# A minibinder against a Chloroflexota PAS fold-4 protein

The target, from a PAS fold-4 domain-containing protein: MELLPAPRTFAYRIDDHDRITFFNEDWLEFARENDGAHLTPSNVWSRPIWKFISDPETRHLYRLILSRVRSGKTITVHMRCDSPTARRVVELQIAPLPDGSIAFDSRITHEEARAYVALLDARCERSPDVVSVCSWCKKVYVPGEGWFEVEEAIERLHLPDNAPPPQVANMVCYECYRGVIDRLSG

The starting binder, 70 residues long: MEEEIIEELRAIIEGYFENKGLSDAFVPLNQLINYYINNSDDDLDDEEKMEKYEELMEIFEEILEELEEQ

Predicted starting complex, target first:
């Protein structure tokens, strides 16, 4: 079941110095509805995009993508943008504009409700423990076993229901890393 | 210090490459790289840390390419 009206296109642009110079109404609405409260126009305008990407792995991939896009190519990637109560698949298109800026256009291609997951709720108080979450597919790393959807990972990690969840260390799993690298080779 | 990190990267990659695949190695590899960057020099600003990360990832790709050719 979709939690939102018909699919929207979330758009922003960066200039030739990687500074955010445009975002549309749908982008602003999405940020307000999700844990993106810090992504308001006043906090984002004219700031380098790199200030808003917390994990070095994702920054690395975006640098590679932007280099390809600045050579004149349009790159399309798929990623997860989950909330604590929804699984979302997002299609992101990154394309050059004639003035040397770059357009980021994304849309939710699939969304389904799920039981609340405190691990993904930025408002929650955290324990000292740390778990790794892939910024691209939102799977959670279980040492020695691999990457799993968050609900299964919680079971495998034995995370207690009524205690603060661990801290989230964002990173990129190898499958997502390699998938992006392969896309850039084509 | 840089020679030490390169040897540790190679050891992780080689240990996992033979039997378990790089999917299992990627987490400890990134943890090691980030630990090195965040603890190797108190003077690095954010941009310098990002450049160092890119440098070490280039080395990772070189090691991976070398092993894939075997």
């Amino acid at each position: 079941m979709e939690l939102l009206p018909a699919p929207r296109t979330f758009a922003y642009r960066i200039d030739d110095h990687d500074r955010i110079t445009f975002f549309n109404e749908d982008w602003l609405e999405f940020a307000r509805e999700n844990d993106g409260a810090h992504l308001t126009p006043s906090n984002v305008w004219s700031r380098p995009i790199w200030k808003f990407i917390s994990d070095p792995e994702t920054r690395h991939l975006y640098r590679l993508i932007l280099s390809r896009v600045r050579s004149g190519k349009t790159i399309t990637v798929h990623m997860r943008c989950d909330s604590p109560t929804a699984r979302r698949v997002v299609e992101l298109q990154i394309a050059p504009l004639p003035d040397g800026s770059i357009a980021f256009d994304s849309r939710i291609t699939h969304e389904e409700a799920r039981a609340y997951v405190a691990l993904l709720d930025a408002r929650c108080e955290r324990s000292p423990d740390v778990v790794s979450v892939c910024s691209w597919c939102k799977k959670v790393y279980v040492p020695g076993e691999g990457w799993f959807e968050v609900e299964e990972a919680i079971e495998r990690l034995h995370l207690p229901d009524n205690a603060p969840p661990p801290q989230v260390a964002n990173m990129v799993c190898y499958e997502c890393y390699r998938g992006v690298i392969d896309r850039l080779s084509g | 210090m840089e020679e030490e990190i390169i040897e540790e990267l190679r050891a992780i990659i080689e240990g996992y490459f033979e039997n378990k695949g790089l999917s299992d190695a990627f987490v400890p590899l990134n943890q090691l790289i980030n630990y090195y960057i965040n603890n190797s020099d108190d003077d690095l600003d954010d941009e310098e840390k990002m450049e160092k990360y890119e440098e070490l990832m280039e080395i990772f790709e070189e090691i991976l390419e070398e092993l894939e050719e075997q």

The site has three parts. One helical stretch of the target presents P56, E57, R59, H60 and R63. Another presents Y174, Y177, R178 and I181, just after the loop residues V172 and C173. Strands contribute a hydrophobic patch of Y141, W147 and M171. The binder meets this surface with its second and third helices.

All structures and outcomes here are computed, and none has been confirmed by experiment. Each design is made from the running best and compared with it.

## Around target H60, R63 and E57

The first design is E54→L. Binder E54, on helix 3, hydrogen-bonds to target H60 and lies against both H60 and R63. Taken on its own, the mutation appears to disfavor predicted binding, and the starting binder stays. The complex cannot be placed reliably, so there are no new contacts to read. Leucine can neither accept a hydrogen bond nor complement an arginine, which may be the trouble.

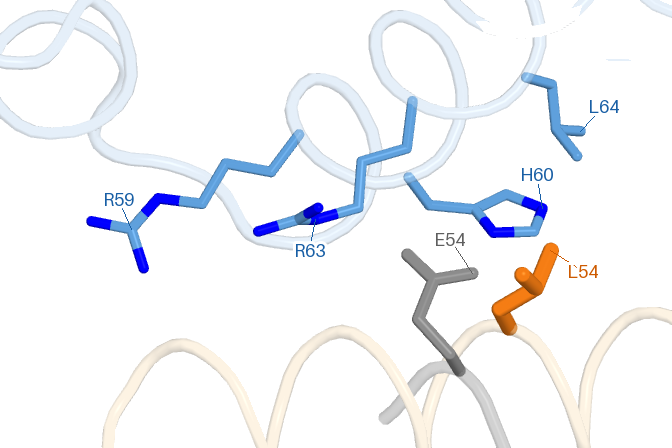
E54→L beside target R59, H60, R63 and L64, with the old side chain gray, the new one orange and target residues blue. In every panel, a dashed line is a polar contact in that particular model; the description keeps to bonds found in a majority of the models.

E54→D shortens that same glutamate, the partner of target H60 and R63, by one methylene. This variant is predicted to bind far better and becomes the running best. D54 keeps the hydrogen bond and packing and adds a salt bridge to R63. The charge is unchanged, so I suspect geometry: the shorter arm puts the carboxylate where it can serve both residues.

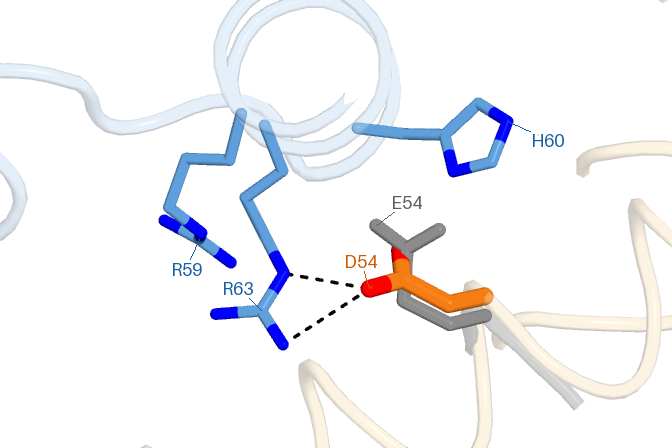
E54→D with target R59, H60 and R63.

N34→K changes a helix 2 asparagine that rests on target P56. My read is a probable gain in predicted affinity, and K34 is carried forward with D54. The lysine still touches P56 and also pairs with target E57. That new salt bridge likely explains the gain, although one between binder D46 and target K51 disappears.

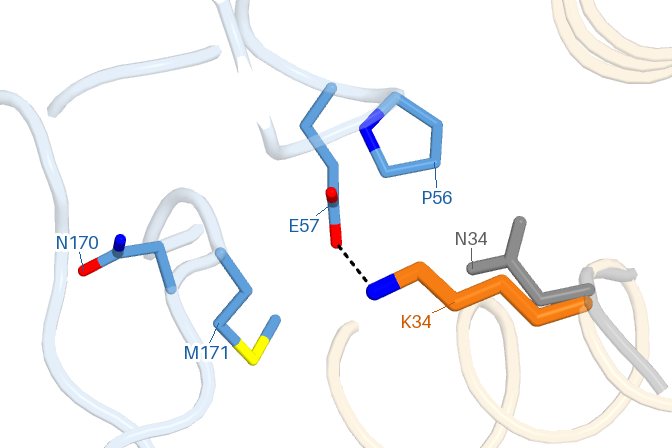
N34→K with target P56, E57, N170 and M171.

## Along target Y174, Y177 and R178

Binder F60, on helix 3, lies against target Y177. With F60→I, predicted binding goes down. I60 has no lasting contact with the target, and the return of the binder D46 bridge to target K51 does not compensate. A short, branched side chain probably cannot reach the tyrosine as a broad aromatic ring does.

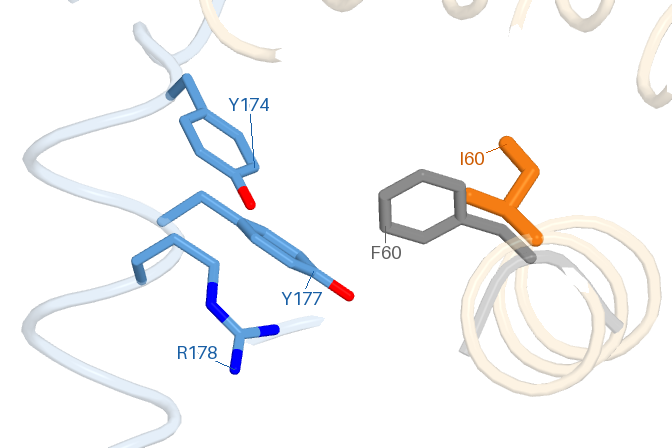
F60→I with target Y174, Y177 and R178.

S23→I/E61→A changes both helices. Binder S23 touches target Y174, while E61 packs against target Y177, hydrogen-bonds to it and forms a salt bridge with R178. The binder bearing this pair is expected to stick less well than the running best. I23 still meets Y174, but A61 only grazes Y177. Losing the glutamate's polar contacts is the likelier cause, though the two mutations cannot be separated.

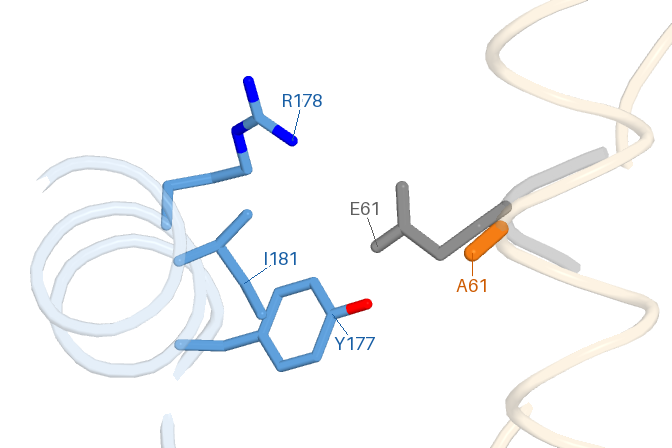
E61→A with target Y177, R178 and I181.

Binder L64, further along helix 3, only brushes target Y174 and R178. Introducing L64→M decreases the computed affinity. The methionine skims Y174 alone, and binder E61 trades its salt bridge with R178 for a hydrogen bond to target H60. The cost may therefore be indirect, coming through the neighboring glutamate.

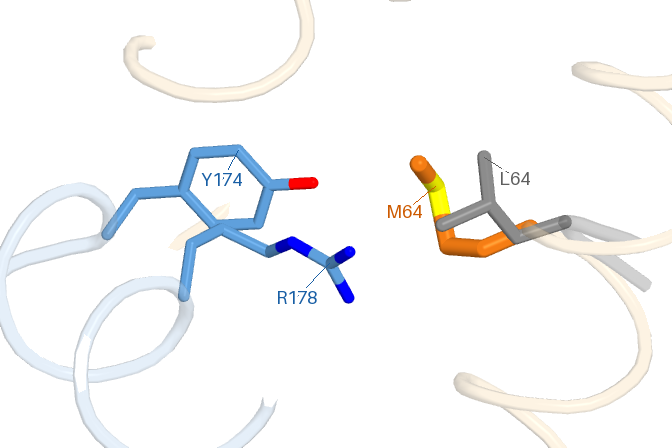
L64→M with target Y174 and R178.

## The strand patch and the face of helix 3

In V27→K/D54→N, the binder's valine starts out against target Y141, W147 and M171, and its aspartate engages H60 and R63. Taken together, the mutations appear to disfavor binding in the prediction. K27 keeps Y141 and M171 but loses W147. N54 retains the hydrogen bond to H60 and touches R63 without a salt bridge, and binder E61 again leaves R178 for H60. A charge on a hydrophobic patch could hurt, as could a neutral amide beside an arginine, so I can't apportion the loss.

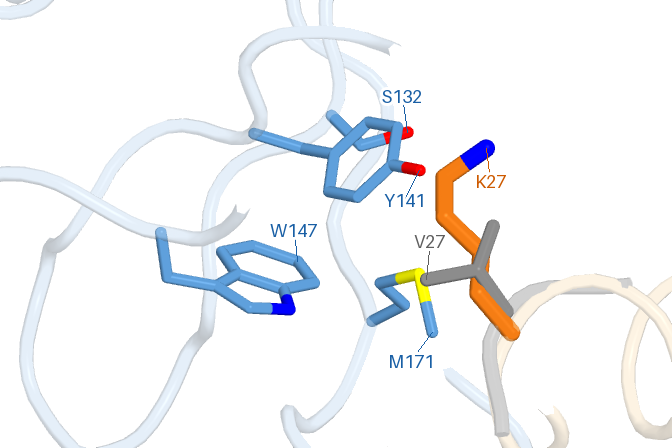
V27→K with target S132, Y141, W147 and M171.

D54→M alone replaces the aspartate that bonds to target H60 and R63. This variant's interface is predicted to bind far worse. M54 merely rests on H60, and added packing of binder M50 against target P56 and H60 does not rescue it. Along with the leucine result, this suggests that position 54 needs polar bonding, best supplied by a short acid.

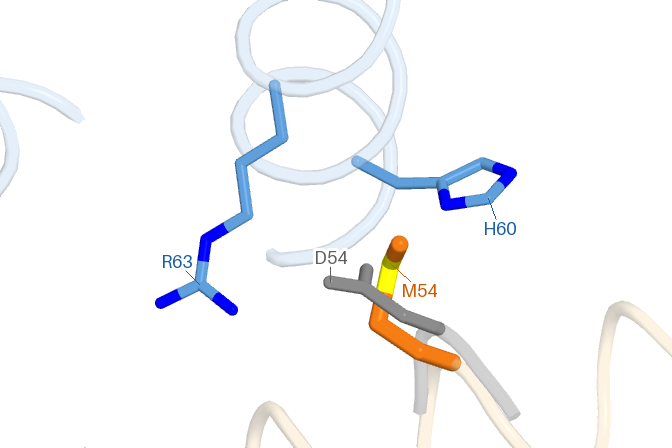
D54→M with target H60 and R63.

M57→G/E61→V alters successive turns of helix 3. Binder M57 spans target H60 and Y177, and E61 holds Y177 and R178. I read this as a large loss in predicted affinity. No trustworthy arrangement of the complex emerges, so any explanation rests on chemistry. Glycine removes the packing side chain and tends to destabilize helices, while valine cannot make the glutamate's polar bonds. Either or both could be responsible.

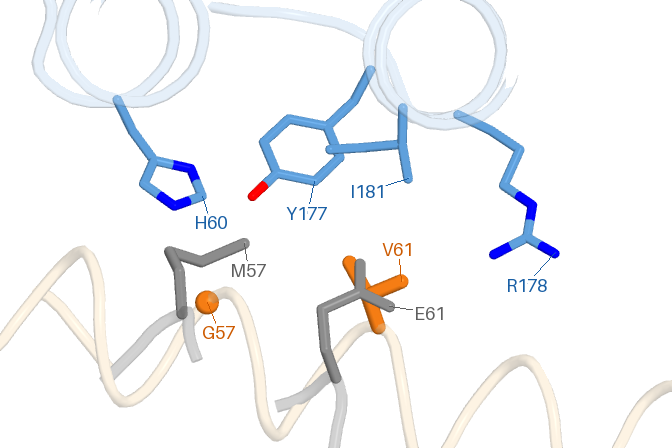
M57→G/E61→V with target H60, Y177, R178 and I181.

## Around target P56 and across helix 2

In L22→M/M50→Q, the binder's leucine lies on target Y174, and its methionine, on helix 3, lies against target W50, R59 and R63. Predicted binding goes up, and both mutations join D54 and K34 in the running best. M22 keeps the Y174 contact. Q50 gives up W50 and R63 but packs against P56 and R59, hydrogen-bonding to the P56 backbone and to R59. An amide plausibly suits this polar spot better than a thioether, but neither mutation is tested alone, so the credit belongs to the pair.

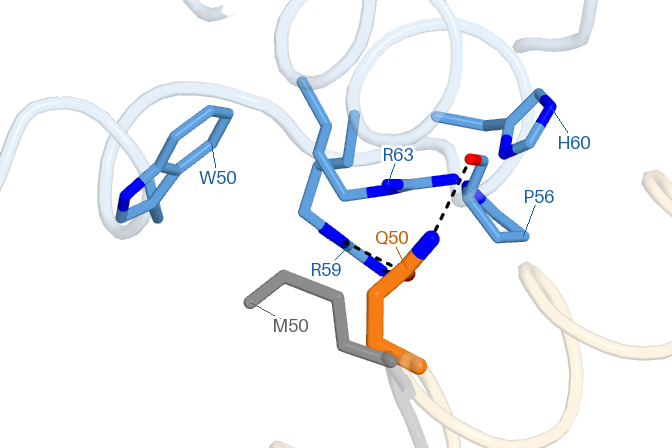
M50→Q with target W50, P56, R59, H60 and R63.

V27→I adds one carbon to the binder side chain that sits on target Y141, W147 and M171. The binder bearing it is expected to hold the target less well than the running best. I27 touches the same residues, so the contacts don't explain the loss. The patch may simply have little room for anything larger than valine.

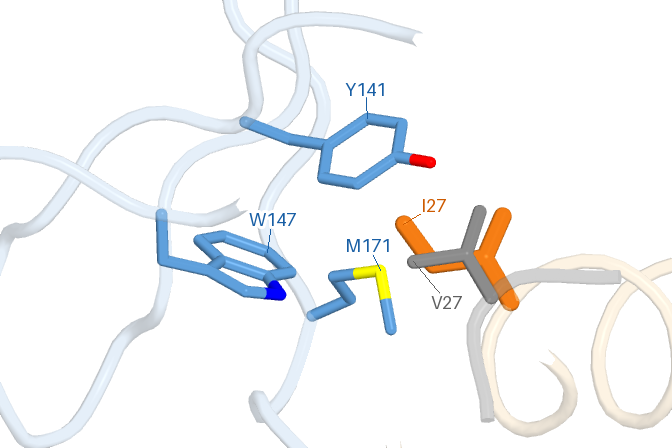
V27→I with target Y141, W147 and M171.

K34→E reverses the charge of the binder lysine that touches target P56 and pairs with E57. Introducing it lowers the modelled affinity. E34 puts a negative charge close to E57, and binder D54 loses its packing against H60. With lysine ahead of both asparagine and glutamate, charge complementarity to E57 is the simplest reading.

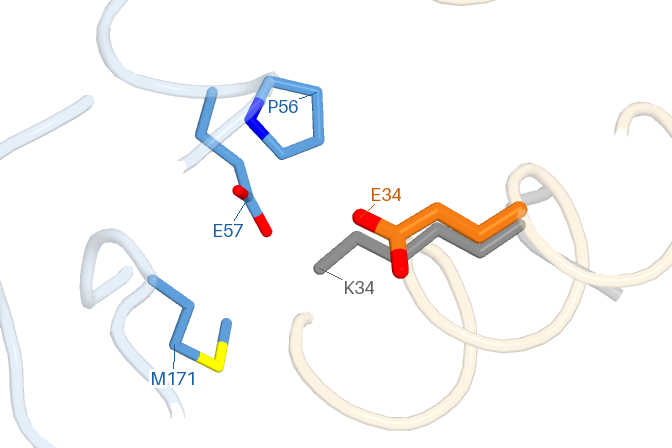
K34→E with target P56, E57 and M171.

Y53→A removes a helix 3 ring that lies across target P56, E57 and H60. By itself, this mutation appears to disfavor predicted binding strongly. A53 reaches only P56, and the binder shifts on the target. Binder F26 leaves C173 and meets E57, V27 loses W147, N30 exchanges packing on E57 for a hydrogen bond, and I33 arrives at P56. I infer that the tyrosine both fills space and sets the seating of the whole binder.

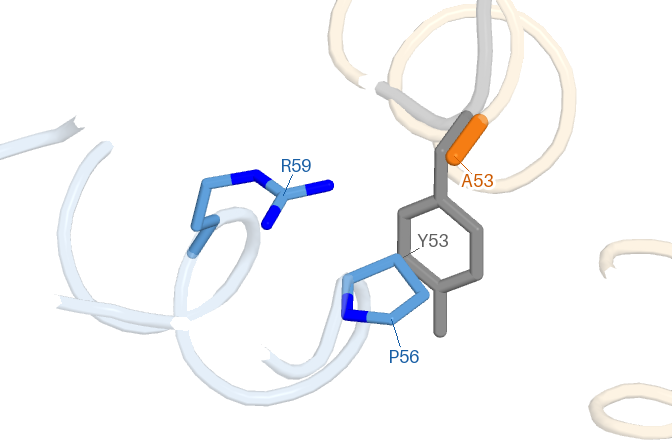
Y53→A with target P56 and R59, the old binder laid onto the new pose.

## Beside target Y174

L64→F puts a ring in place of the binder leucine that lightly touches target Y174 and R178. For this variant, the computed interface binds worse. F64 does pack against both residues, and binder S23 settles more firmly on Y174, but E61 swaps its R178 salt bridge for a hydrogen bond to H60. Methionine here brings the same swap, so the extra packing may not repay the lost bridge.

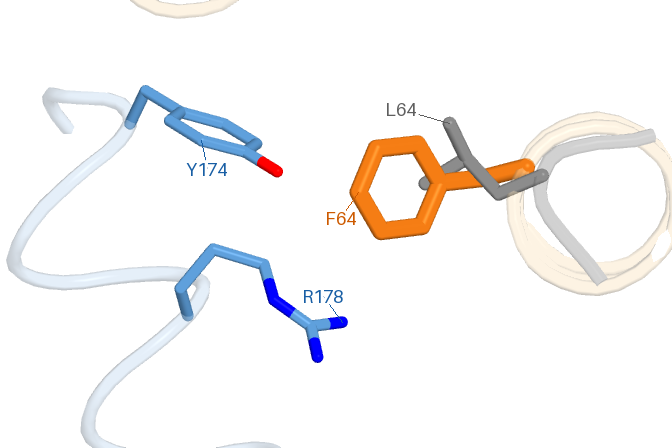
L64→F with target Y174 and R178.

S23→P/Q31→N changes two helix 2 residues: S23 just grazes target Y174, and Q31 has no persistent target contact. My read is a probable loss in predicted affinity. P23 packs against Y174, N31 remains out of contact, and binder E61 once more moves from R178 to H60. Proline could disturb the local helix, and asparagine favors helices less than glutamine does, but nothing isolates either effect.

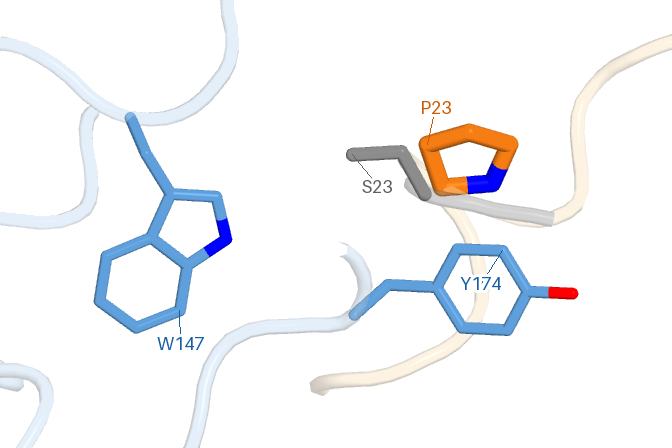
S23→P with target W147 and Y174.

## What the target wants

The best design overall is L22→M/N34→K/M50→Q/E54→D: MEEEIIEELRAIIEGYFENKGMSDAFVPLNQLIKYYINNSDDDLDDEEKQEKYDELMEIFEEILEELEEQ

It is predicted to bind far better than the starting binder, and its interface is modelled with confidence.

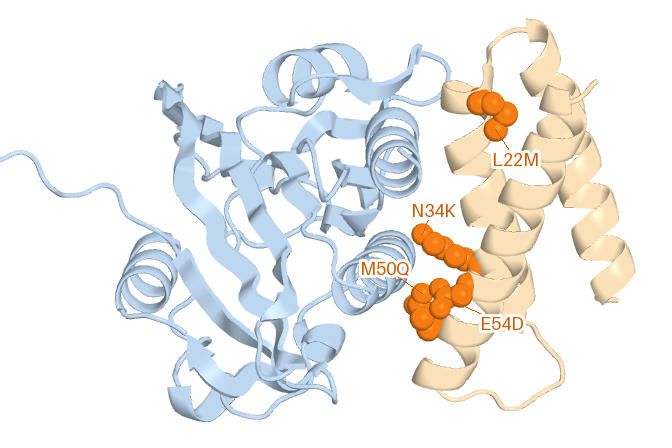
The whole final complex, target pale blue and binder pale orange, with side chains that differ from the start as orange spheres.

The predictions favor polar partners matched to the target's P56–R63 helix. Binder position 54 does best with aspartate, bonded to H60 and R63, and position 34 with lysine opposite E57. Glutamine at 50 bonds to R59 and the P56 backbone, though its benefit is known only together with M22. The unmutated binder E58 also pairs with R63 in the final model.

They also favor keeping the binder's large side chains: Y53 across target P56, E57 and H60, F60 on Y177 and, less certainly, M57 between H60 and Y177. Binder M22 and F26 cover target Y174, though F26 is never varied, and valine at 27 suits the strand patch. Position 61 appears to want a glutamate that reaches Y177 and R178, with leucine beside it at 64.

The changes to avoid, on these predictions, are hydrophobic residues at binder position 54, an acid at 34, smaller side chains at 53 or 60 and a longer one at 27. Extra packing near target Y174 also deserves suspicion when it comes at the expense of the salt bridge from binder E61 to target R178.